# Tuning a minibinder against the UPF0235 protein DCMF_09315

The surface this minibinder covered was part greasy and part polar: a hydrophobic patch built mostly from beta strands, a neighbouring loop rich in leucine and serine, and acidic residues around the rim. It belongs to DCMF_09315, a UPF0235 protein from Peptococcaceae. Nothing here was measured; every structure and binding effect is a computational prediction.

Target sequence: MIDLVDKGNRIAFKVKVQPRASKSEIAGIIGDAVKLRITSPPVDGAANEAVIRFFADLFRKPAKDIAIISGLLSRNKIVEISGLSLSEAKKAFQIE

Starting binder: SDFKEQVKNYSKKQKKEWLKRVKARILKDLKKKKEFAEKVGNQKMFEDFKADNKEIYESAKRAA

Backbone model:
């Protein structure tokens, strides 16, 4: 079960990133994390940019509202999204 | 991570400085991961983060 941290105006959660995928997509929940496939190569900067862009597009938010607060060198990241409700996050990740 | 590719053209001195920076980033990152795991009450999550960060550092050492 994924842990969502609701800080009022920000939601934080664990993401496990799979680079070099054929398309960018949420691939479901793996243990305590959102599994995210991205098309970028496994280069830390490119991967981090792809993660930010993916969530910005998914939630229709500017890139500045998406932060990787931990895990910049790791496939196991903590992502924080400003202006996202708990309900919106649960719906997007199909957590019911 | 693609550490070997990142440093393939680095001198020995550049690799040493690079490795110091990687270590510092890993330690800072682990602190944030600890805080998150504690907030959600998931000890296994923190143990997994620790193991992951250890492997990242060992991979960086091998590349340098």

In the starting model, the binder's second helix set F36 on the hydrophobic patch and D29 against target S70 and G71. Its third helix placed M45 and F49 on target K14 and reached target S74 with D52 and I56. Each mutant was made from the running best and compared with it.

## The hydrophobic patch and its edge

The predicted grip of the I26V/F36M mutant on the target loosened sharply. Binder F36 had rested against target V5, A12, F13 and I78, while I26 only grazed target L73. The mutant could not be placed reliably. Trading a flat aromatic ring for a flexible methionine was the more plausible cause, though the mutations were not separated.

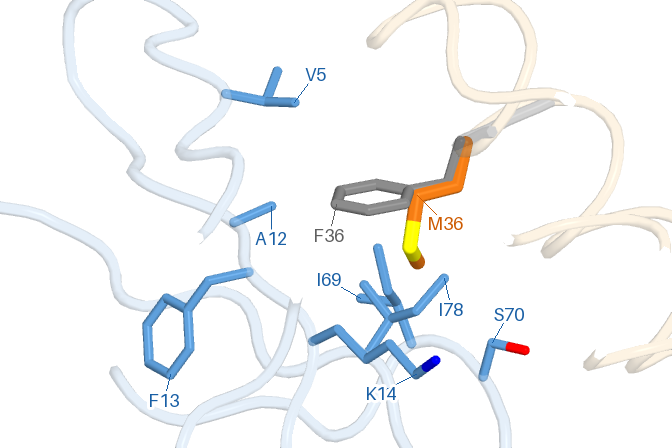
F36M overlaid on the earlier pose, with the old side chain gray, the new one orange and target residues, including V5, A12, F13 and I78, blue. Only one of the repeated predictions is pictured each time, with dashes for its possible hydrogen bonds; the text counts only contacts that most of the models share.

K31A/K39E gave a predicted gain in affinity and became the running best. Binder position 31 made no lasting contact as lysine or alanine, and position 39 lay against target V5 as either lysine or glutamate. The contacts therefore did not explain the gain, although a less positive binder may have suited this surface.

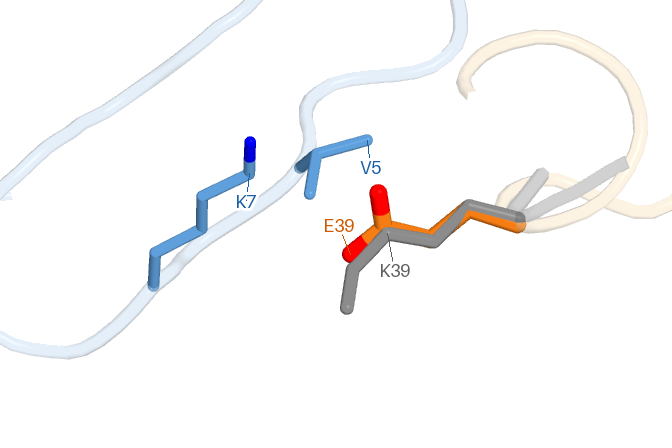
K39E beside target V5 and K7.

## The polar loop and the binder's N-terminus

In this binder, D52E reduced predicted binding. Binder D52 had hydrogen-bonded to target S74. Glutamate, one methylene longer, kept that bond and also bonded to and leaned on target N76, while binder D48 no longer sat near the like charge of target D32. These changes looked helpful and left the loss unexplained.

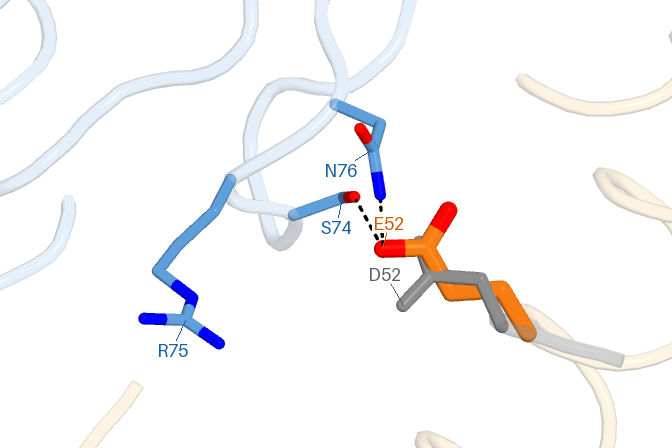
D52E with target S74, R75 and N76.

D2E/D52E was predicted to disfavor complex formation. Binder D2 had touched target V43, close to the negative charge of target D44; E2 kept the V43 contact and added a hydrogen bond to its backbone. Binder E52 again reached target S74 and N76. Extra hydrogen bonds need not pay off, since polar groups give up water to form them.

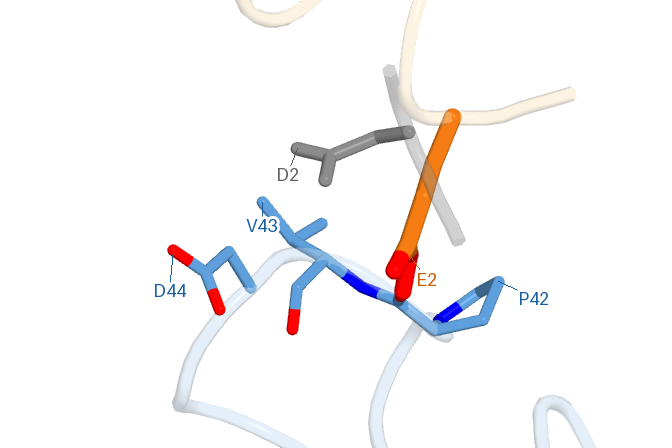
D2E near target P42, V43 and D44.

When the binder took on D2P/E39S, the result was a computed loss of binding. Proline at binder position 2 gave up the contact with target V43, and the short serine at 39 only brushed target V5, where glutamate had rested. Either retreat could have been responsible.

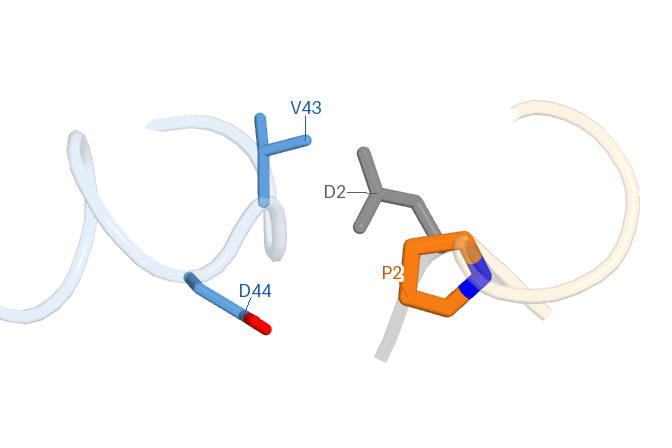
D2P alongside target V43 and D44.

## The acidic rim

With V40I/N42Y, the modelled grip became far looser. Binder V40 had sat against target D3, and N42 had hydrogen-bonded to target D3 and D32. No dependable bound arrangement emerged for the mutant. Both replacements were bulkier, so crowding at this polar edge was a reasonable guess.

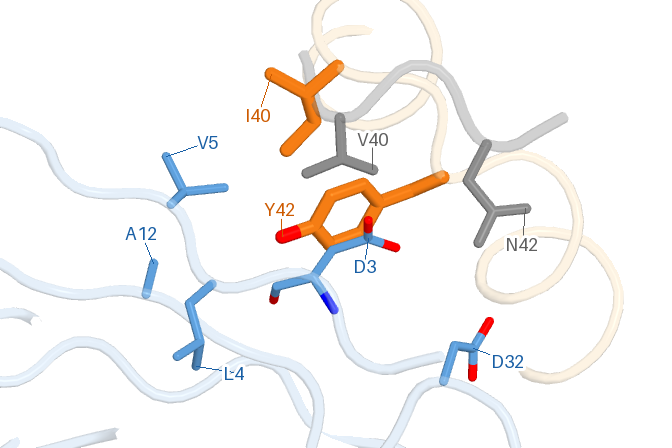
V40I/N42Y superimposed on the earlier pose, near target D3, V5 and D32.

S1Q/M45K brought a large loss in predicted affinity. Binder S1 had only skimmed target P42 and D44, whereas M45 had lain against target K14 and D32. The mutant's position on the target was uncertain. A lysine at 45 might have paired with D32, but it would also have put positive charge beside K14, which may have mattered more.

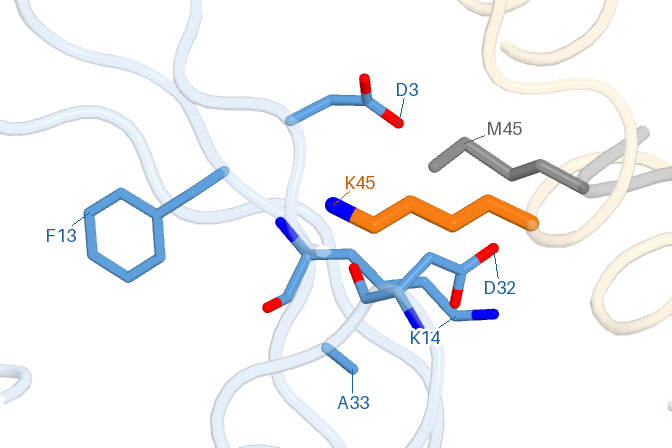
M45K laid onto the earlier pose, among target D3, K14 and D32.

## Across the patch to the loop

S1T/F36W reduced computed binding. The light touch of binder S1 on target P42 and D44, and the seat of F36 on target V5, A12, F13 and I78, gave way to an unreliable model. Tryptophan is aromatic but larger than phenylalanine, so the patch may have been selective for shape, though S1T could have contributed.

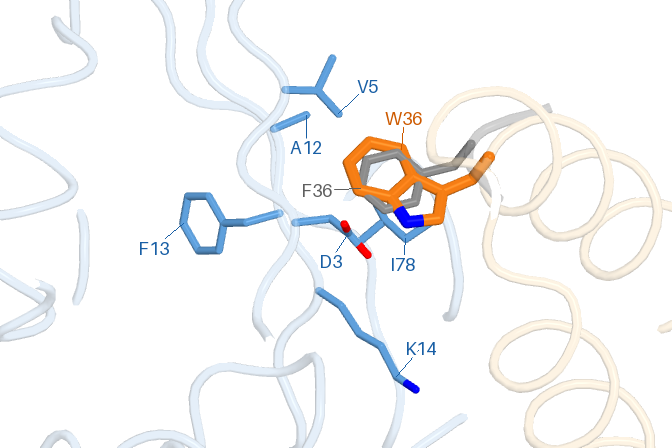
F36W with target V5, A12, F13 and I78.

F36K/E39D was expected to strongly disfavor complex formation. The ring of binder F36 on the hydrophobic patch became a charged chain, and E39, which had touched target V5, was shortened. No convincing complex remained. Burying lysine among nonpolar groups is costly, and every mutant lacking F36 had fared worse, although each carried a second mutation.

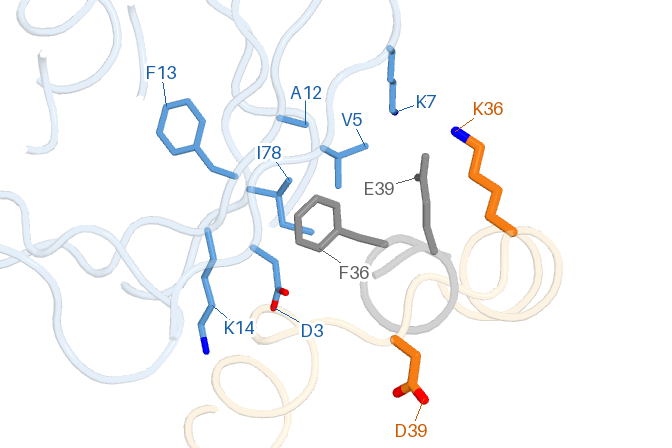
F36K/E39D overlaid on the earlier pose, near target V5, K7, F13 and I78.

Giving the binder D52V resulted in a steep predicted loss of binding. Valine's side chain could not make the hydrogen bond from binder D52 to target S74, and the mutant found no well-defined placement. Because the mutation came alone, it was good evidence that this position preferred a polar partner for the serine.

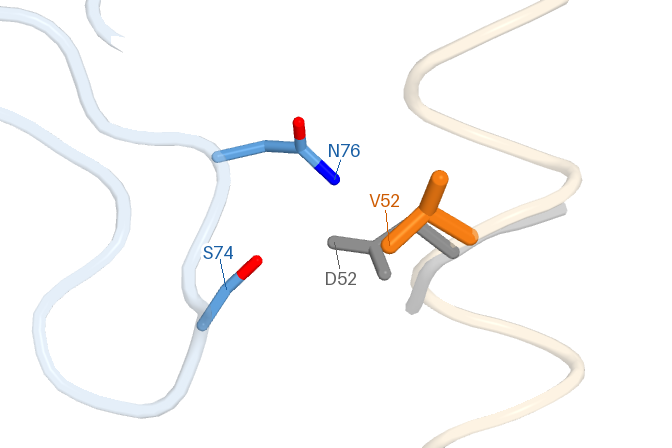
D52V next to target S74 and N76.

## Around target S70 and the loop leucines

The predicted grip of the K33F mutant tightened greatly, making it the running best. Binder K33 had leaned only on target S70, but phenylalanine spread across target K14, S70 and I78. The ring probably extended the hydrophobic contact beside binder F36 while removing a positive charge near K14.

Nearby, binder R25, I26 and D29 settled against target L72, L73 and G71, respectively, and binder D2 no longer sat close to target D44. The gain came despite lost hydrogen bonds from the side chain of binder D29 to target S70 and from binder N42 to target D3.

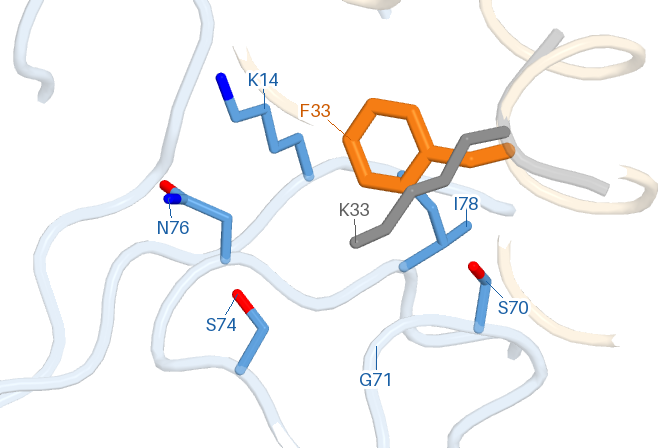
K33F among target K14, S70, N76 and I78.

D29N produced a large drop in predicted affinity. Binder D29 had nestled against target S70 and G71, bonding through its own backbone to S70 and through its side chain to the backbone of target G71 and L72. With asparagine, the binder could not be confidently positioned. The two residues are nearly the same size, which pointed to chemistry: both oxygens of a carboxylate can accept bonds from backbone NH groups, whereas asparagine swaps one for a donor and loses the charge.

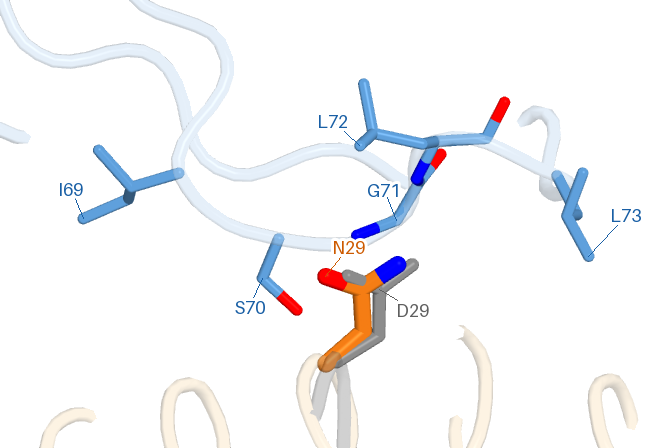
D29N superimposed on the earlier pose, beside target S70, G71 and L72.

In this binder, R25Q/D52E boosted predicted binding, and both mutations were carried forward. Binder Q25 lay on target L72 and L73 as arginine had, while E52 kept the bond to target S74 and added one to N76. D52E alone had hurt earlier, so either R25Q outweighed it or glutamate fitted better once F33 was present. The mutants did not distinguish these readings.

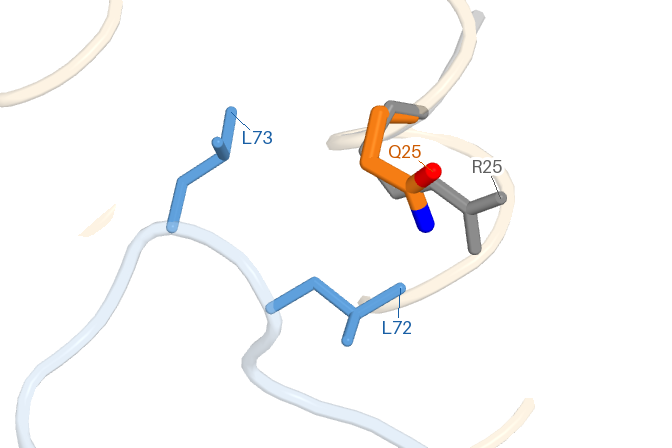
R25Q against target L72 and L73.

F33L was predicted to disfavor complex formation. Leucine at binder position 33 still reached target I78 but lost the ring's contacts with target K14 and S70, and a new hydrogen bond from binder N42 to target D32 did not compensate. Hydrophobicity alone seemed insufficient without the breadth of the ring.

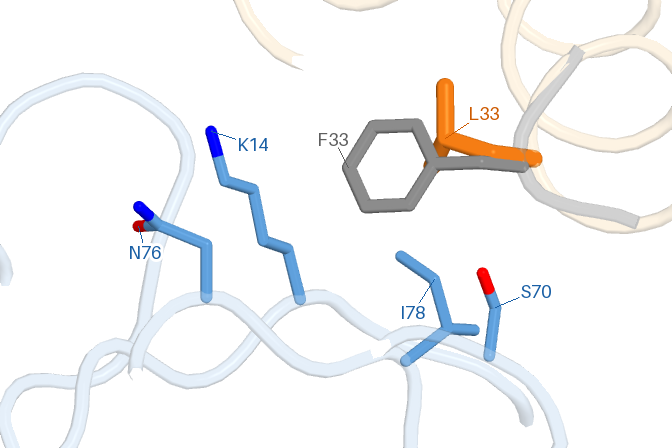
F33L with target K14, S70 and I78.

## The binder's N-terminus and third helix

Once the binder took on S1V/E52Y, modelled binding fell steeply. Binder S1 had hydrogen-bonded to target D44 in the running best, while valine merely grazed target P42 and L73. Tyrosine at 52 rested on target S74 without glutamate's bonds to S74 and N76. Both sites had traded hydrogen bonds for simple contact, so the blame could not be assigned.

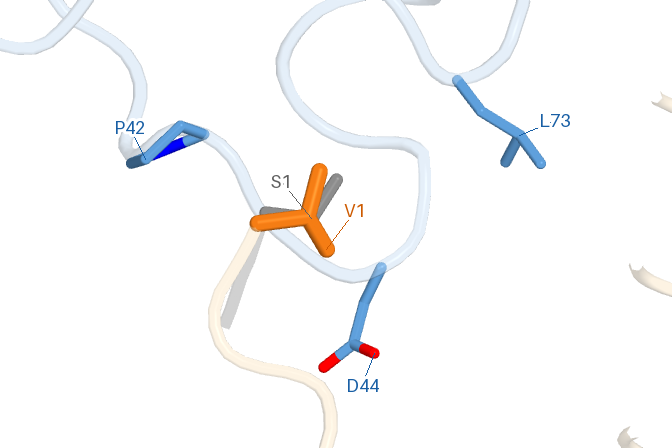
S1V near target P42, D44 and L73.

The computed grip of S1V/F49T was also much looser. Binder V1 lay on target L73 instead of bonding to D44, and threonine lost the contact that F49 had made with target G71. Binder I26 also left target L73 and F33 left target K14, although N42 gained a bond to target D32. The F49 ring may have braced its neighbours, but S1V was common to both of these losses.

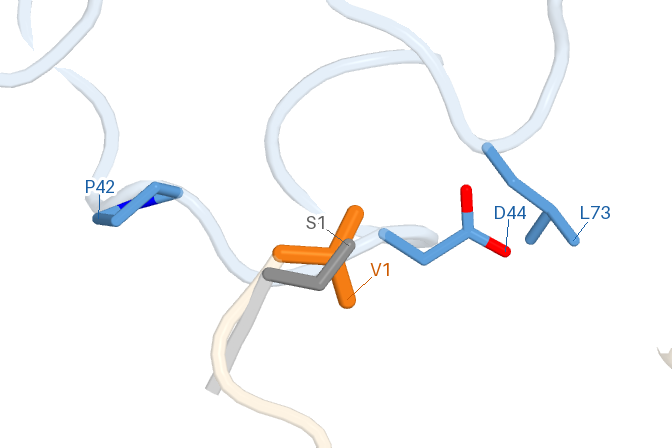
S1V in the S1V/F49T mutant, with target P42, D44 and L73.

## The strands beneath the second helix

F33Q/E39L gave a predicted loss in affinity. Binder Q33 still touched target S70 and I78 and added hydrogen bonds to S70 and the backbone of N76, but it no longer reached K14. Binder L39 scarcely met target V5. Elsewhere, binder F36 picked up target D3 and K14, and N42 bonded to target D32 as M45 drew away from it. As with leucine, the missing ring at 33 was a plausible cause, though E39L may have shared in it.

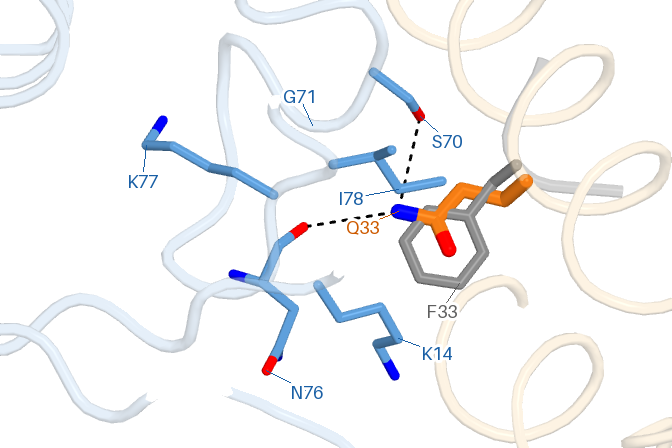
F33Q among target K14, S70, N76 and I78.

## What this surface wants from a binder

The best design overall was R25Q/K31A/K33F/K39E/D52E. It was predicted to bind far better than the starting binder, with a confidently modelled interface.

Final binder: SDFKEQVKNYSKKQKKEWLKRVKAQILKDLAKFKEFAEEVGNQKMFEDFKAENKEIYESAKRAA

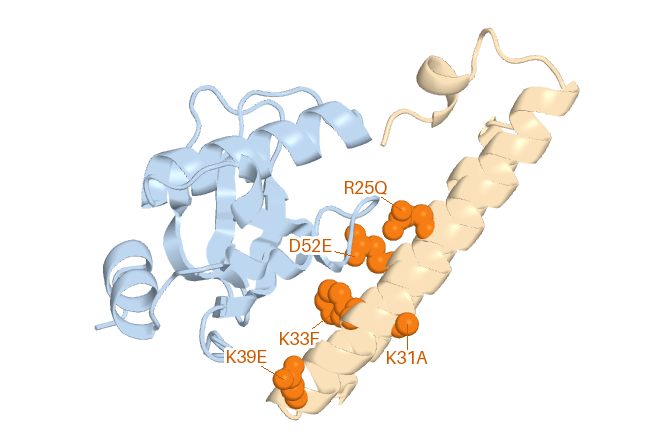
The final complex, with the target pale blue, the binder pale orange and side chains that differ from the start as orange spheres.

The predictions favored phenylalanines at binder positions 33 and 36, the first spanning target K14, S70 and I78 and the second covering target V5, A12, F13 and I78. They also favored aspartate at 29, facing the backbone of target G71 and L72, and an acidic side chain at 52 to bond with target S74. Glutamate at 52 came out ahead only alongside Q25 and F33. Single mutations supported the roles of 29, 33 and 52, while the case for 36 rested on paired ones.

Around that core, and on less direct evidence, the models preferred binder S1 near target D44, Q25 and I26 on the loop leucines, E39 on target V5 together with A31, and the original V40, N42, M45 and F49. They disfavored replacing either core phenylalanine, neutralizing D29, putting valine or tyrosine at 52, and adding bulk at the acidic rim. Extra hydrogen bonds alone were a poor guide: the largest predicted gain came from laying an aromatic ring across the target's strands.